Client: The target is a bacterial antitoxin: MLYMYDRELLLEDFKNIIWALDQIFKRFQAIQSSDDFLKDDIGLEKLDSICMQLINIGEVLKQVDKLTDSKLLVNYPEIDWKKAKGMRDIITHHYFDIDAETIYVVCSEHVPEMKKVIARILIDQGA

The starting minibinder is: MIFRSYRELREFLKELDEKFRDEDDVDFAALGKAFRDYLEALRRGGRPRVESLGVRIEITKDAVTITAEEITKENFYYILGFVPNAAPLMR

Consultant: All structures and binding changes here come from computational predictions, not laboratory measurements.

Client: What does the binder mutation S5E do in the first round?

Consultant: It ranks better and is carried forward. This loop serine has no stable target contact, and glutamate lands near the similarly charged target D41. The benefit may be indirect: binder R7 gains a backbone hydrogen bond to target D41, and binder D25 a salt bridge with target R88.

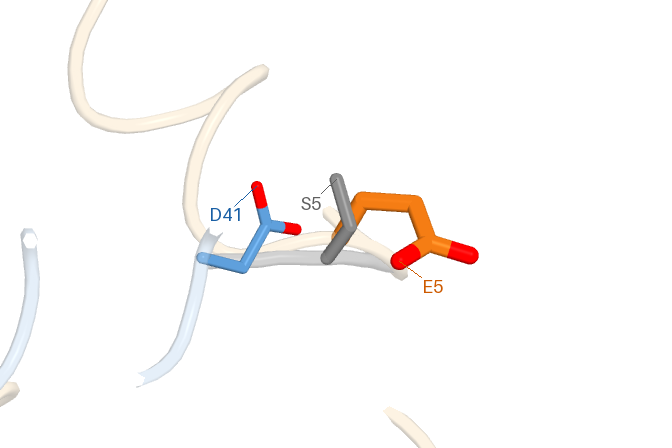
S5E near target D41, with the old side chain gray, the new one orange and target residues blue. Only one of the repeated predictions is pictured each time, with dashes for its possible hydrogen bonds; the text follows the consensus of the predictions, so the two can differ.

Client: How about R7H/F28Q, in helices 1 and 2?

Consultant: The pair ranks far worse. Histidine keeps hydrogen bonding to target D41 but loses the salt bridge. Phenylalanine lies against target I55, E59, R88 and T92, whereas glutamine reaches only R88, and the binder shifts. Either mutation could be responsible.

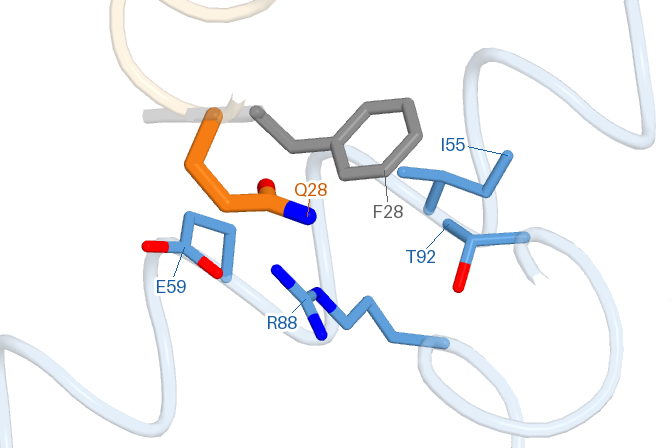
F28Q with target I55, E59, R88 and T92.

Client: And P84A, in helix 3?

Consultant: On this design, it is expected to hurt. Proline touches target E45, D48 and S49, and the smaller alanine gives up E45. The salt bridge from binder D25 to target R88 also disappears.

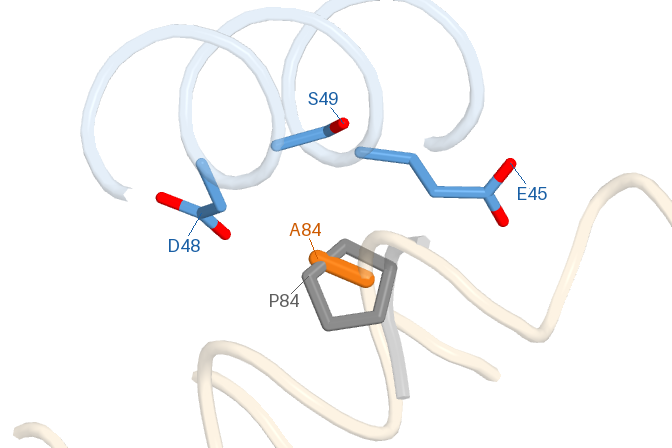
P84A with target E45, D48 and S49.

Client: What happens with R91N, at the binder's tail?

Consultant: A large predicted loss. Arginine forms a salt bridge with target E45, while the shorter, neutral asparagine finds no lasting partner, suggesting that this charge pairing matters here.

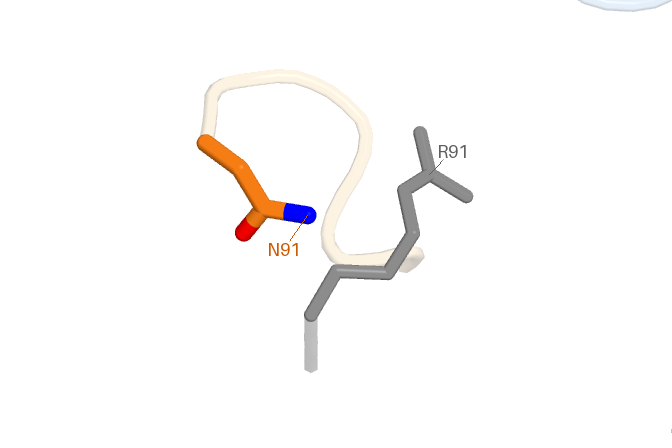
R91N on the binder.

Client: And its neighbor, M90L?

Consultant: The ranking is essentially unchanged, so the best design so far still carries only S5E. Neither methionine nor leucine settles against the target in this pose.

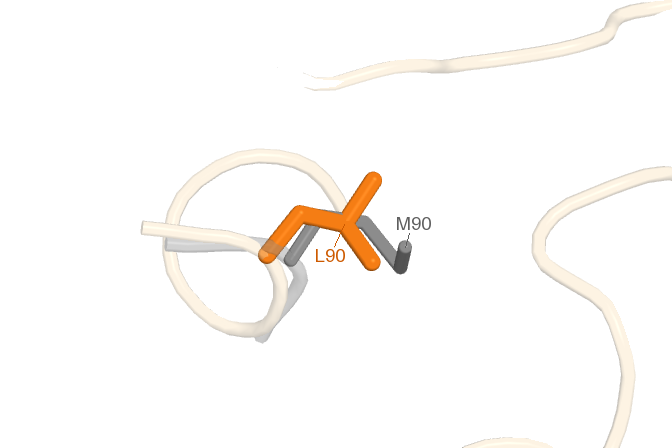
M90L on the binder.

Client: What about L80I, in helix 3?

Consultant: It ranks worse. Both side chains touch target D48 and Y95, but isoleucine trades target M52 for F96. Both are hydrophobic, so shape is the likely issue: isoleucine branches closer to the backbone.

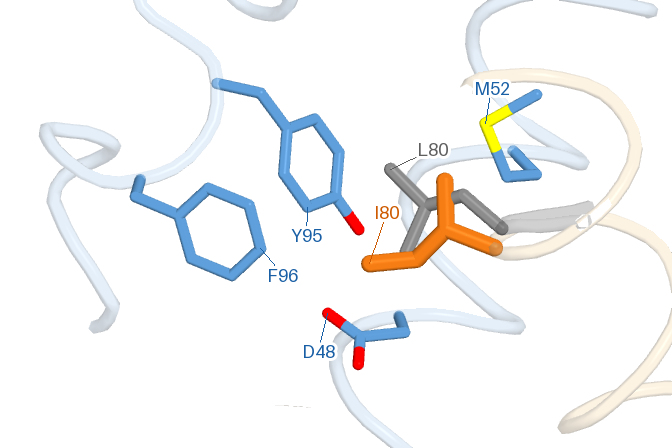
L80I with target D48, M52, Y95 and F96.

Client: How does L80A/P84M fare?

Consultant: About level, and it is not kept. Alanine loses target D48 and M52 and only grazes Y95. The binder shifts, and methionine covers target M52, Y95 and F96 instead of proline's polar neighbors, possibly replacing the hydrophobic bulk that leucine supplied.

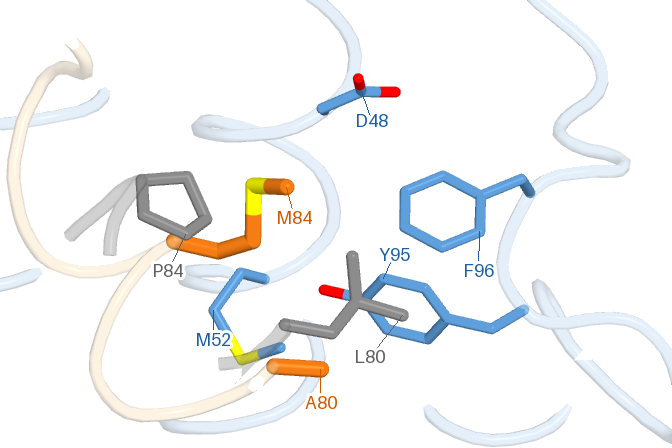
L80A/P84M with target D48, M52, Y95 and F96.

Client: And L39K/P84L?

Consultant: Neither a predicted gain nor a loss, so it is set aside. In helix 2, lysine preserves the contact with target W19 and adds a hydrogen bond to N16. Leucine at 84 exchanges target E45 and S49 for M52 as the pose moves. These changes may offset one another.

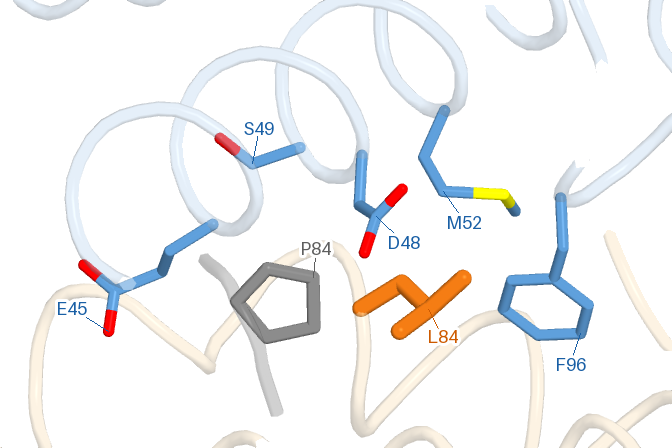
P84L with target E45, D48, S49, M52 and F96.

Client: What comes of D17F/M90L?

Consultant: A predicted gain, making this the best design so far. In helix 1, aspartate touches only target F96, while phenylalanine meets both Y95 and F96, a natural match for an aromatic ring. The binder shifts, and its R21 hydrogen bonds to the backbone of target H93. Leucine at 90 just brushes target E45. Since M90L alone changes little, D17F probably drives the gain, though the two may cooperate.

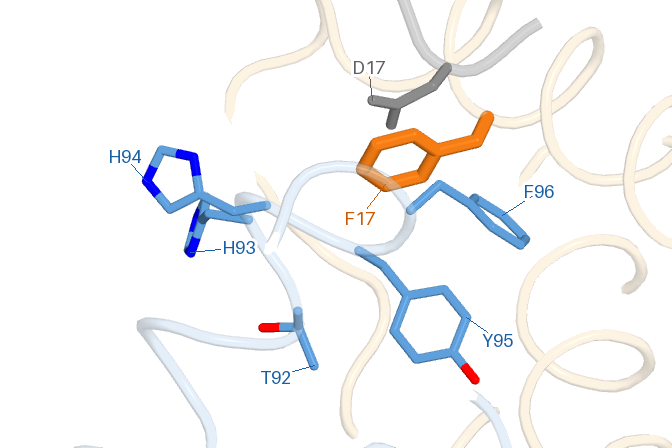
D17F with target T92, H93, H94, Y95 and F96.

Client: What does R10E do in helix 1?

Consultant: It is expected to hurt badly. Arginine rests against target L44 and F96 and forms a salt bridge with D48. Glutamate would plausibly repel D48, but the variant cannot be placed reliably, so its contacts are unknown.

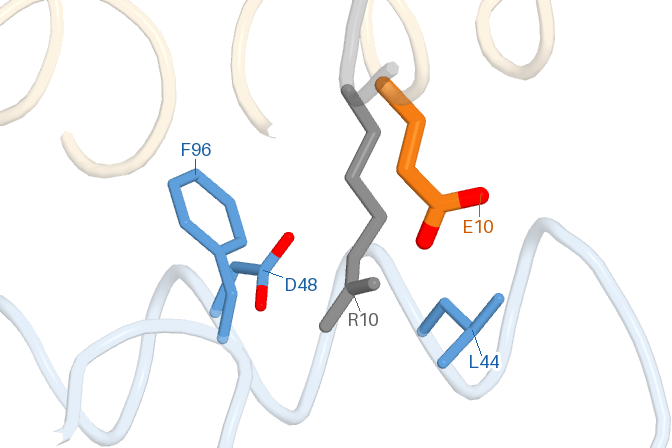
R10E with target L44, D48 and F96.

Client: And Y77P, in helix 3?

Consultant: That ranks far worse. Neither residue consistently touches the target, so direct contacts don't explain it. Proline may distort the helix; elsewhere, binder R21 and V26 lose their hold on target H93.

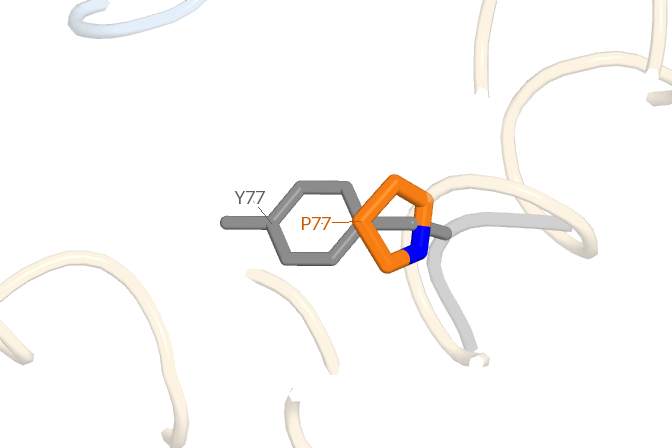
Y77P on the binder.

Client: How about F17N/A87R?

Consultant: The predicted loss is large, with no dependable bound arrangement. Asparagine removes the ring lying against target Y95 and F96, while arginine puts bulk where a small loop alanine meets target E45. Their effects cannot be separated.

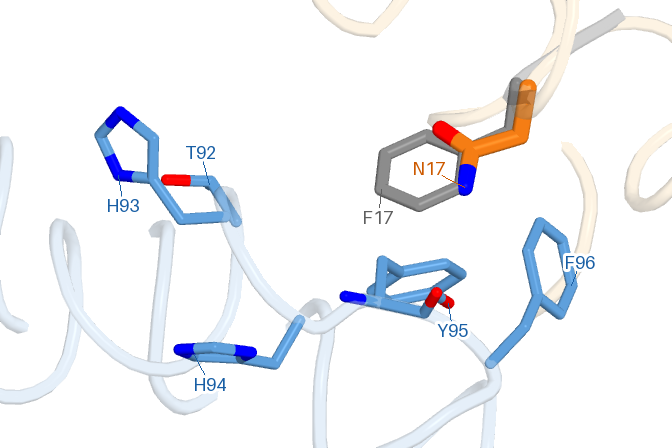
F17N with target T92, H93, H94, Y95 and F96.

Client: What about L13N/P84A?

Consultant: It ranks far worse, and the binder's placement becomes uncertain. Beforehand, binder L13 in helix 1 touches target F96, and binder P84 meets target S49 and M52. Polar asparagine may suit that aromatic neighbor poorly, but this round alone isolates neither mutation.

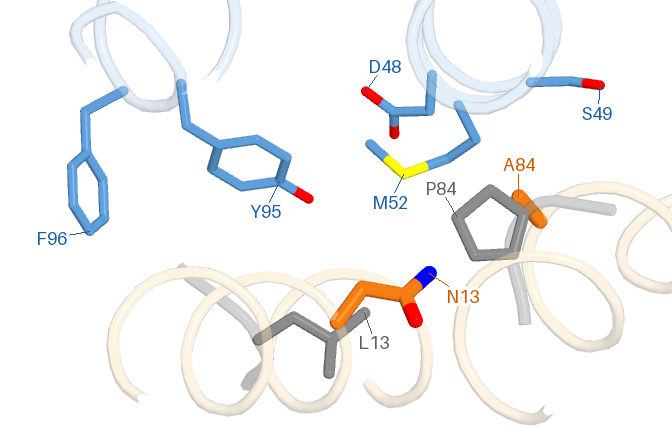
L13N/P84A with target D48, S49, M52, Y95 and F96.

Client: And P84A by itself, on the best design so far?

Consultant: Now it is expected to help, and it is kept. Like proline, alanine touches target M52 and makes a backbone hydrogen bond to S49, while binder L90 settles against target E45. The pose has shifted since P84A ranked worse, and position 84 no longer has an E45 contact to lose, which may explain the reversal. This also points to L13N as the previous round's problem.

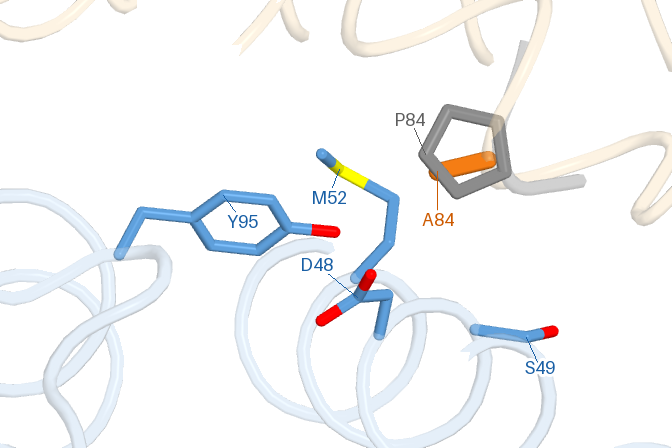
P84A with target D48, S49, M52 and Y95.

Client: What does L13V/L90Q do?

Consultant: It brings a large predicted loss. Valine still touches target F96, but glutamine abandons leucine's contacts with target R27, I42, E45 and K46, including a backbone hydrogen bond to E45. That suggests the tail is at fault, although valine, less favorable in helices, may contribute.

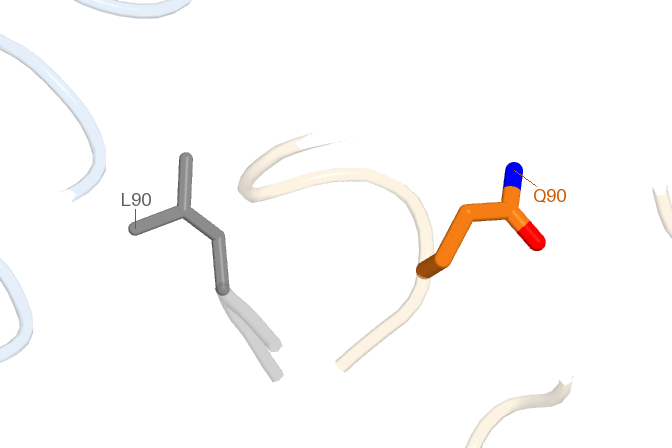
L90Q on the binder.

Client: And F28Y/F35L, both in helix 2?

Consultant: They rank about the same and are not adopted. Tyrosine keeps target R88 and T92 and adds hydrogen bonds to D89 and T92. Leucine retains target W19 and N56 but loses N16 and V60, so the effects may cancel.

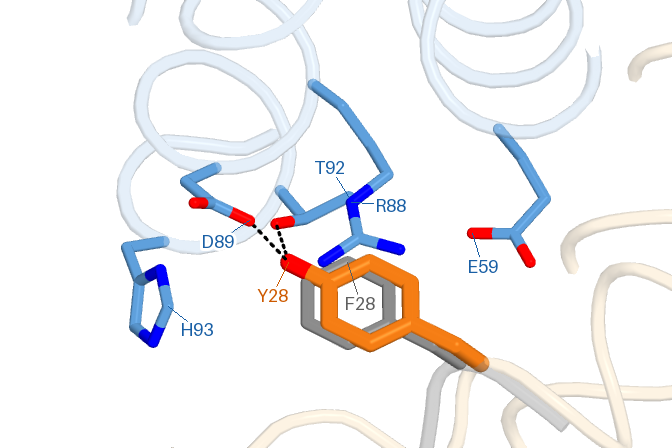
F28Y with target E59, R88, D89, T92 and H93.

Client: How does Y6H/N85H rank?

Consultant: Far worse. Binder Y6, in helix 1, lies against target L44 and E45 and hydrogen bonds to D48; binder N85, in helix 3, hydrogen bonds to target Q53 and N56. Histidine may lack the geometry for either job, but no trustworthy pose emerges to show this.

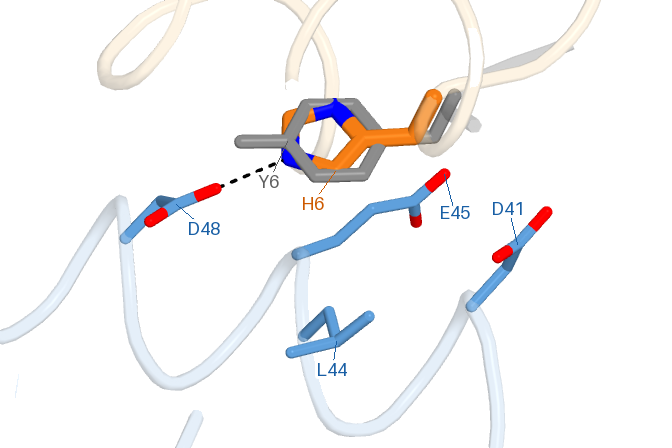
Y6H with target D41, L44, E45 and D48.

Client: What about L80K?

Consultant: It is expected to hurt greatly. Leucine nestles among target M52, Y95 and F96. Burying a charge there would probably be costly, though the variant's position is too uncertain to assign contacts.

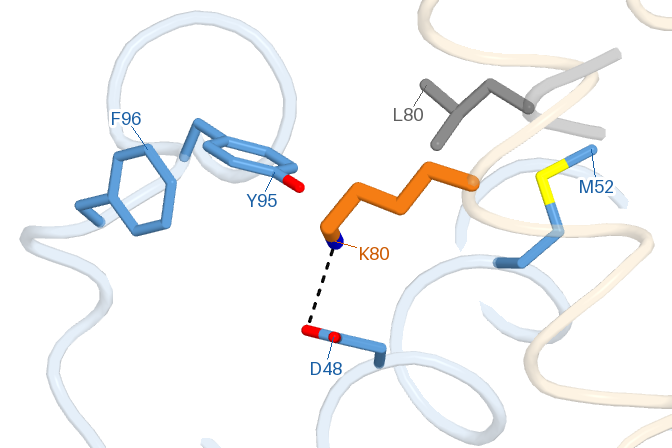
L80K with target D48, M52, Y95 and F96.

Client: Which design is best overall?

Consultant: The one carrying S5E/D17F/P84A/M90L, which ranks far better than the start and has a confidently predicted interface: MIFREYRELREFLKELFEKFRDEDDVDFAALGKAFRDYLEALRRGGRPRVESLGVRIEITKDAVTITAEEITKENFYYILGFVANAAPLLR

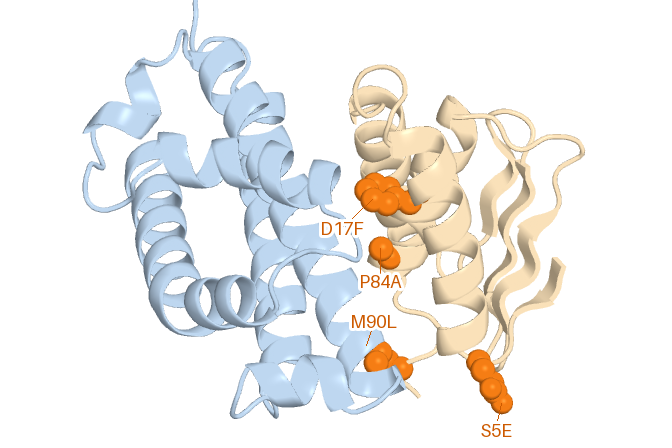
The final complex, with the target pale blue, the binder pale orange and side chains that differ from the start as orange spheres.

Client: So what does this target want from a binder?

Consultant: The predictions favor hydrophobic cover over target M52, Y95 and F96, supplied by phenylalanine at binder position 17 and leucines at 13 and 80. They favor arginine at 10 opposite target D48, and the best design also keeps its Y6 there and its R7 opposite target D41.

Elsewhere, it holds an aromatic ring at 28 against target R88 and T92, nonpolar helix 2 side chains around target W19, and asparagine at 85 beside target Q53 and N56. Alanine at 84 and leucine at 90 suit the final pose, but their value appears to depend on context.

The predictions argue against reversing the charge at 10, placing lysine or isoleucine at 80, introducing proline at 77 and, at least in the earlier pose, removing arginine at 91. Asparagine at 13 or 17 and glutamine at 28 or 90 also look risky, though that evidence comes from paired mutations.